# Varying a helical minibinder against a head-tail adaptor protein

A proline set within a β-strand is the most distinctive residue of this site on a head-tail adaptor protein from Bacillota. Its ring presents a small nonpolar surface, and it has no backbone NH to donate a hydrogen bond. The binder is an 81-residue helical miniprotein. All structures here are computed, and every change in binding is a model's estimate of interface quality, with nothing measured.

Target sequence: MAKKIYDKPIIVQKIDEDTEKWKSIYTLHANVNKTRQGEEYLSAGAIQSKNKLTFEVRYFKKIEDIELNTQLYRILFNGNIYDIHDYDDYRYEHKNVRLLGVSQ

Starting binder: SKAEQLISAIEKLIRELRAEGKTEAAEQLEIVIEVIRESAKGKISEKEREILEDVINENAQALKNKEAIDEAKRLLRELSQ

Modelled complex:
């Protein structure tokens, strides 16, 4: 029986809106995949590339808060911070959640 | 190595947490060890140090053994510099 491998450590932070400080709230194992689509952004007339990674983790009840509050969360992975741009609980089956991370 | 000394210090915190029945906190510190091993070819960045220190504080703050917590933080700062 084939299973996805959730072997990469990630740390999820949530901003405390009162203090404006980031707090580490979850330490998770993720299946991490690079998307083949890089994004290029214009910044002050320069083209910038951002890495996109998909972080898939096991579902747990509190993770649902990310779906409507992605701007309050970010991910540390392999020394880099990723902003969360999407939350996907496939068919709301509550098995696994895919988070689209874009590097800062 | 400094990374091994740090891992050993965190493992002490993990053992104390499990002895108090704080299994979820211990599991979170086990992930800190994994992060350190993934990063340990050189040094960890200041941003990584801040994030890892925060995880240690949030999960070990209830332990009575404050000296063990301070030692782990000291070793983490040494690895980041």

At the start, binder helix 2 lays Q28, I31, E34, V35 and E38 across target P9, T27 and H29. Helix 3 brings E48, I51, D54, V55 and E58 to target I11, Q13, K23, S24, T27 and L76. Substitutions are always in the binder, and each variant is made from, and compared with, the running best.

## E38Q

E38Q leaves predicted binding about the same, so the starting design remains the running best. The glutamate in helix 2 rests against target P9, whereas the glutamine has no reliably modelled position. The charge here appears to matter little.

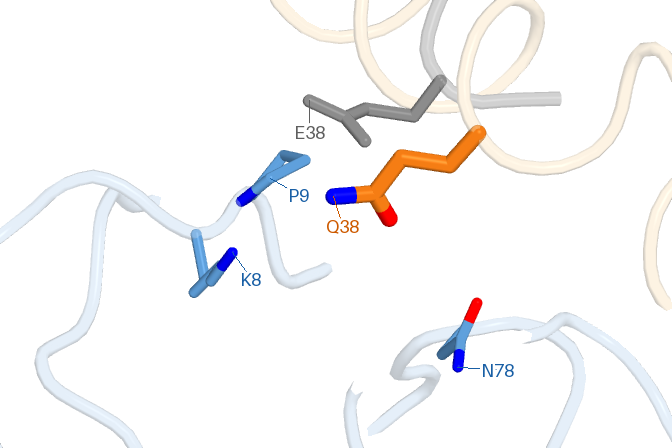
E38Q near target K8, P9 and N78, with the old side chain in gray, the new one in orange and target residues in blue. Dashes in these pictures mark polar contacts in a single prediction; some don't hold up in repeat predictions, and the text doesn't count them.

## K47V and I51A

Together, K47V and I51A give a large predicted gain and become the running best. In helix 3, the lysine only grazes target I81 and Q104, while valine settles against I81, a natural nonpolar partner. Alanine retains the isoleucine's contact with target I11, gives up Q13 and L76, and hydrogen-bonds through the backbone to S24.

Binder D54 exchanges a hydrogen bond to target S24 for a salt bridge to K23. Binder Q28 stops packing against target T27, and binder V55 leaves target I11. Smaller side chains may let the helix seat better, but neither substitution can be credited alone.

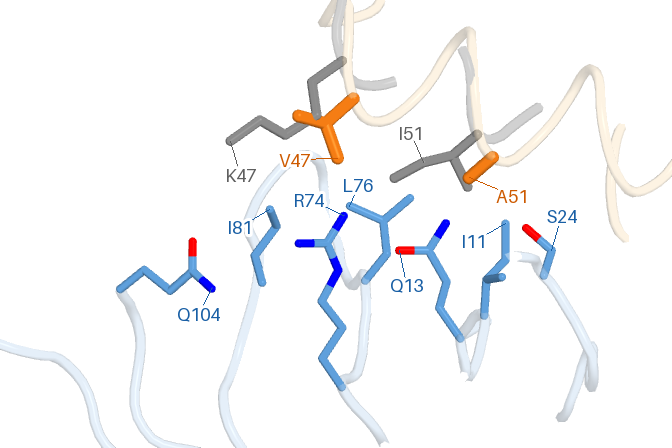
K47V and I51A with target I11, Q13, S24, L76, I81 and Q104.

## E38L and E48R

The calculation strongly disfavors E38L with E48R. Leucine preserves the contact with target P9. In helix 3, however, E48 lies against target L76 and G79, and arginine merely skims N78 and G79. The salt bridge from binder D54 to target K23 also goes. The poorer fit at 48 is a plausible cause, though the pairing leaves that unproven.

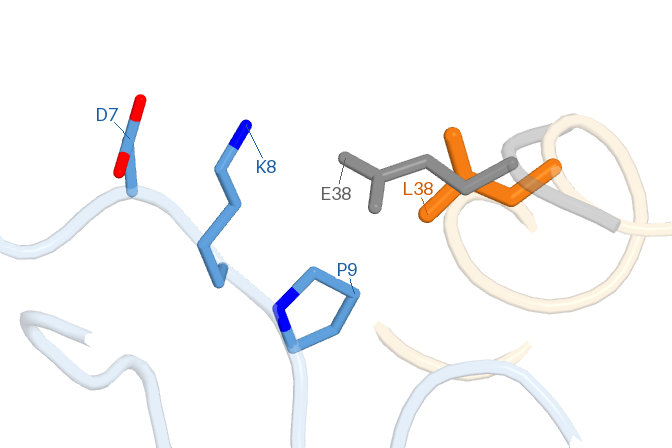
E38L beside target D7, K8 and P9.

## E34G

Predicted binding is weaker with E34G. The glutamate spans target P9 and H29 and hydrogen-bonds to the histidine, while glycine hardly reaches P9. New links from binder E38 to target K8 and from binder E48 to the target G79 backbone do not compensate. Glycine removes contact surface and tends to destabilize helices, and either effect could contribute.

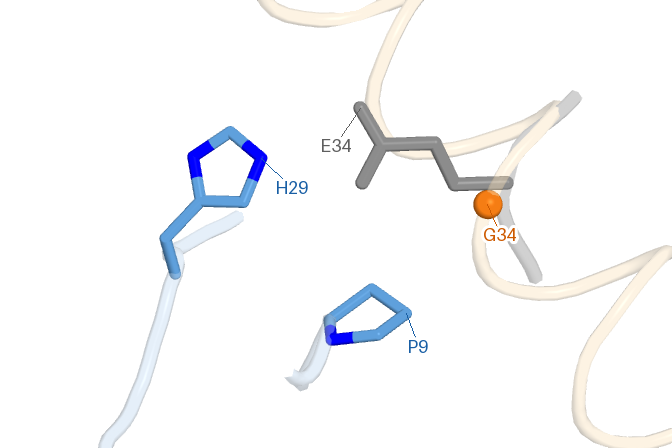
E34G with target P9 and H29.

## E34L

E34L makes little difference to the prediction and is not kept. Leucine stays against target P9 but abandons H29, hydrogen bond included. The links to target K8 and G79 appear again, while the K23 salt bridge is lost. Comparison with glycine suggests that the H29 bond is dispensable if a substantial, helix-friendly side chain still covers the proline.

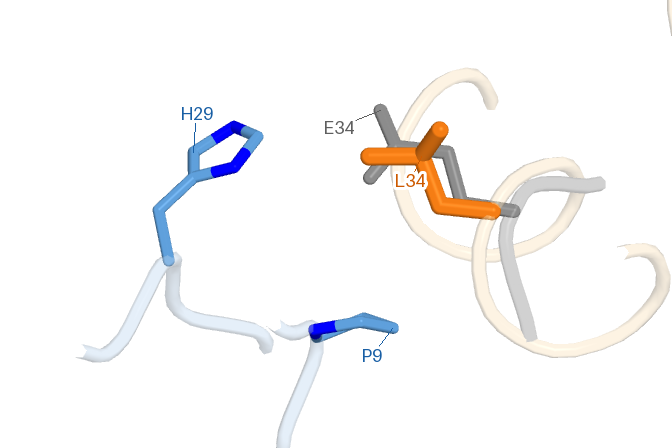
E34L with target P9 and H29.

## I31Y

I31Y brings a predicted loss. The isoleucine in helix 2 sits against target T27 and H29. Tyrosine keeps both, extends to P9 and I11, and hydrogen-bonds to the backbone of I10 and L28. Meanwhile, binder A51, D54 and V55 lose their contacts with target I11, K23 and T27, respectively. The ring may make its own contacts at the expense of helix 3.

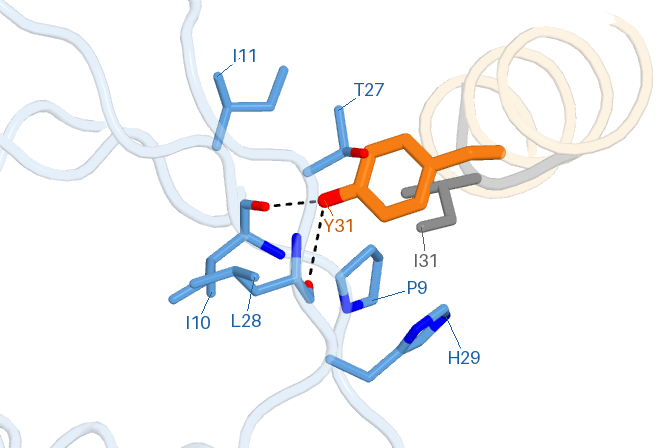
I31Y among target P9, I10, I11, T27, L28 and H29.

## V35S

The calculation disfavors V35S. Both side chains touch target P9 from helix 2, but serine is smaller and polar, and probably a poorer partner for the proline ring. Binder D54 also loses its salt bridge to target K23, although E34L shows that this can happen without a net penalty.

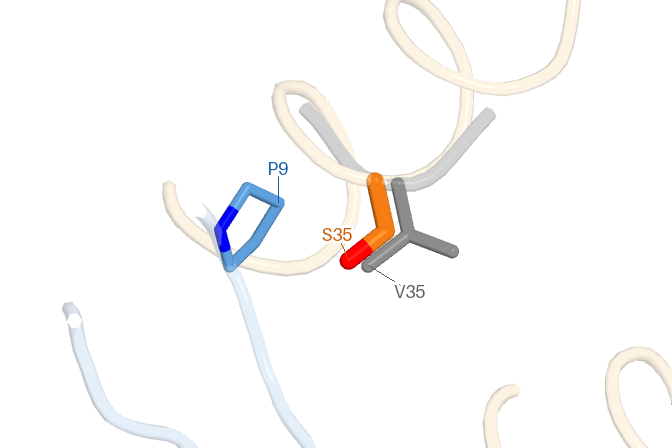
V35S against target P9.

## E34A and V47F

Combining E34A and V47F weakens predicted binding. Alanine touches target P9 but not H29, and phenylalanine adds target L76 to the valine's contact with I81. As with E34L, links to target K8 and G79 form and the K23 salt bridge breaks. Too little bulk at 34 or too much at 47 could be responsible.

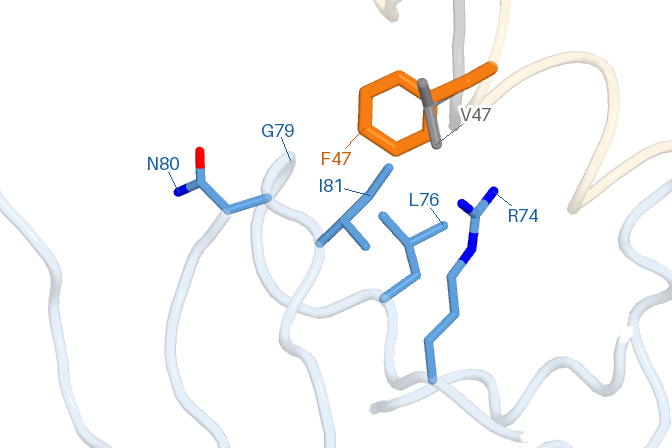
V47F near target R74, L76, G79 and I81.

## V55T

A predicted loss follows V55T. The valine in helix 3 nestles against target T27, whereas threonine makes only glancing contact with I11, S24 and T27. Binder Q28 regains its packing against target T27, without rescuing the variant. Since threonine nearly matches valine in shape, replacing a methyl with a hydroxyl is the likely cost.

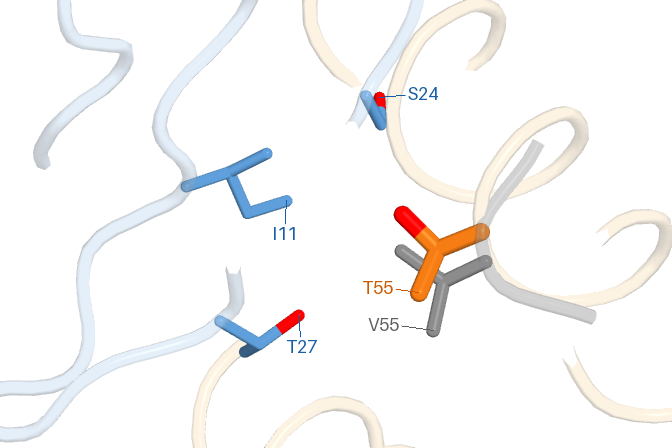
V55T with target I11, S24 and T27.

## I31W and E38D

Predicted binding is much weaker with I31W and E38D. Aspartate maintains the contact with target P9. Tryptophan leaves target H29, spreads over P9, I10, I11 and T27, and hydrogen-bonds to the L28 backbone. Binder A51 loses target I11 and S24, and binder E48 loses target L76. The disturbance to helix 3 recalls I31Y, although E38D may share the blame.

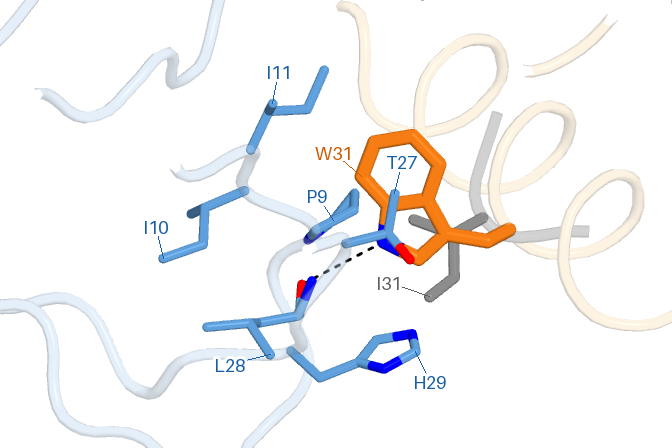
I31W among target P9, I10, I11, T27, L28 and H29.

## V55Y

V55Y is disfavored by the calculation. Tyrosine trades the valine's packing against target T27 for a hydrogen bond and leans on S24. Binder E38, V47 and E48 pick up contacts, but E48 leaves target L76 and binder A51 loses target I11 and S24. The ring may be too large for helix 3 to keep its seat.

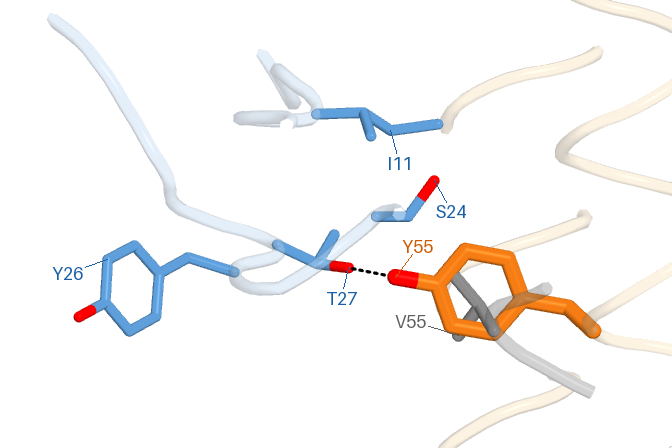
V55Y with target I11, S24, Y26 and T27.

## V47I

The prediction is essentially unchanged by V47I, so valine stays. Both branched, nonpolar side chains meet target I81. Binder E48 gains a hydrogen bond to the target G79 backbone, while binder A51 and D54 lose target I11 and K23. There appears to be room for an extra carbon, but no benefit from it.

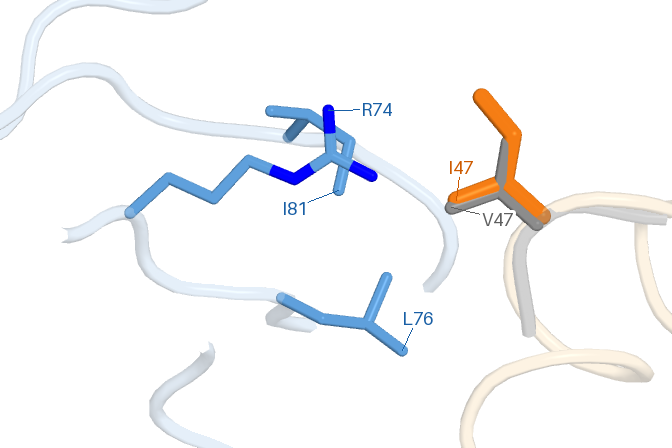
V47I near target R74, L76 and I81.

## E38G and V55L

E38G with V55L produces a predicted loss. Glycine gives up target P9 and only brushes N78, while leucine reaches target I11 and S24 as well as T27. Contacts along helix 3 shift, with binder E48, A51 and D54 losing target L76, I11 and K23. A more flexible helix 2 and crowding at 55 are both possible explanations.

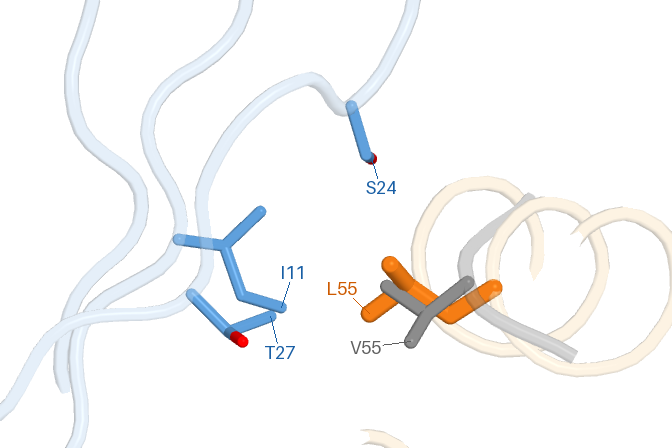
V55L with target I11, S24 and T27.

## E38Y

With E38Y, predicted binding holds about level, and the running best stands. Tyrosine keeps target P9 and adds K8, F77 and N78. Binder V47 takes over target L76 from binder E48, which bonds to the target G79 backbone. Position 38 seems to have space for a ring, yet the wider contact earns nothing.

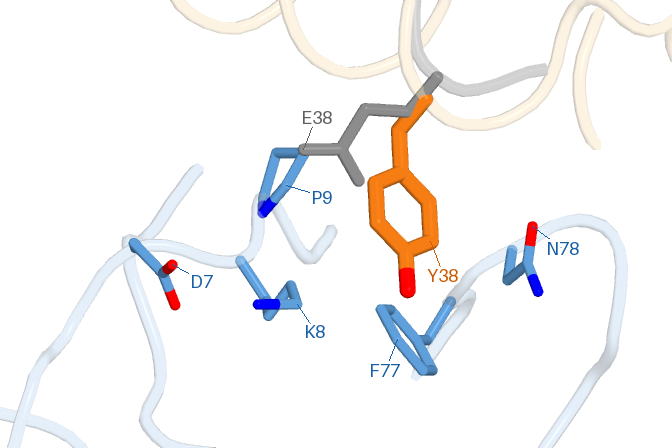
E38Y near target K8, P9, F77 and N78.

## A51E

A51E causes a large predicted loss. Alanine touches target I11 and makes a backbone hydrogen bond to S24, while the model cannot place the glutamate with confidence. A longer, charged side chain would plausibly be hard to bury beside I11, though that uncertainty keeps the explanation tentative.

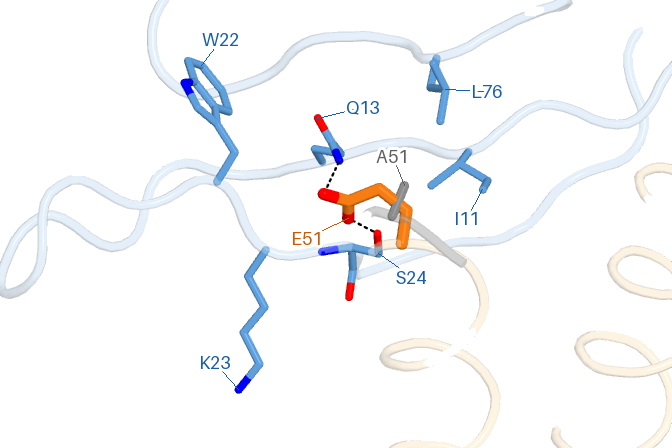
A51E near target I11, Q13, K23, S24 and L76.

## Q28E

The calculation favors Q28E, which joins the running best. Glutamine and glutamate both hydrogen-bond from helix 2 to target T27, and binder A51 loses its contact with target I11. A carboxylate can be a stronger acceptor than an amide, but the contacts themselves do not explain the gain.

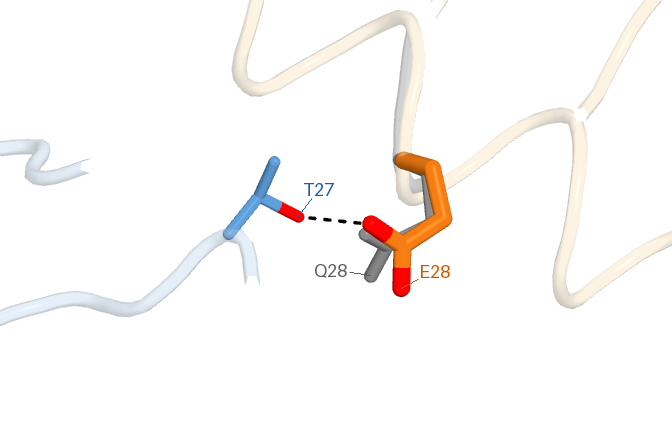
Q28E beside target T27.

## E58K

Predicted binding is stronger with E58K, and it too is carried forward. E58 in helix 3, which began with a salt bridge to target K23, has no consistent partner in the running best. Lysine hydrogen-bonds to the backbone of target I25. Its amine can donate to a backbone carbonyl, as a carboxylate cannot, which may account for the gain.

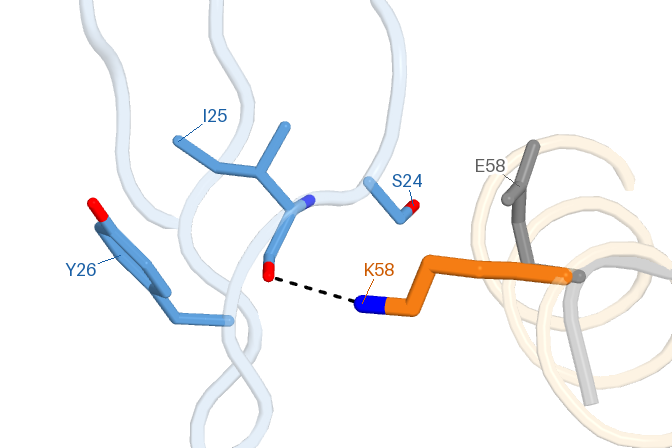
E58K with target S24, I25 and Y26.

## The final design

The best design overall carries Q28E, K47V, I51A and E58K. It shows a large predicted gain over the start, and its interface is modelled with confidence.

Final binder: SKAEQLISAIEKLIRELRAEGKTEAAEELEIVIEVIRESAKGKISEVEREALEDVINKNAQALKNKEAIDEAKRLLRELSQ

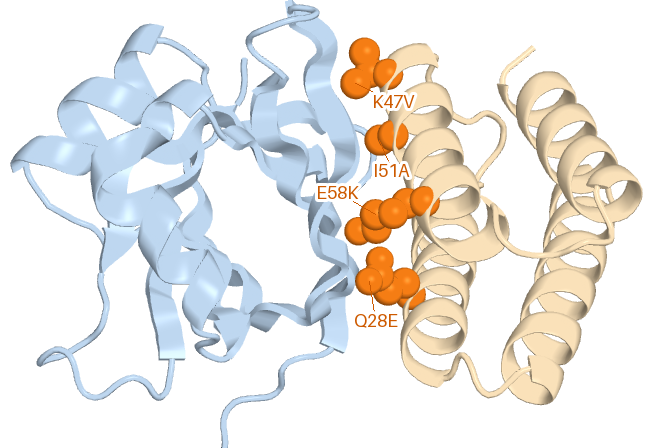
The whole final complex, with the target in pale blue, the binder in pale orange and side chains that differ from the start as orange spheres.

## What this target wants from a binder

The predictions favor compact, nonpolar side chains against the target's strands: binder I31 at target T27 and H29, V35 at P9, V55 at T27, and valine or isoleucine at 47 against I81. Alanine at 51 is favored in combination with V47, and binder E48 supplies contact with target L76.

Along the target's S24 and I25, the predictions favor hydrogen bonding, provided by the backbone of binder A51 and by D54 and K58. Glutamate is also preferred at binder position 28, although its bond to target T27 is not a firm feature of the final model. Around target P9 there is some latitude, with glutamate or leucine accepted at binder position 34, and glutamate, glutamine or tyrosine at 38.

The calculation argues against aromatic rings at binder positions 31 and 55, small polar replacements for V35 and V55, glycine at 34 and glutamate at 51. Arginine at 48 is suspect but appears only in a pair. Throughout, extra contacts from a larger side chain are a poor guide to predicted binding, so check what the rest of the interface gives up to make room.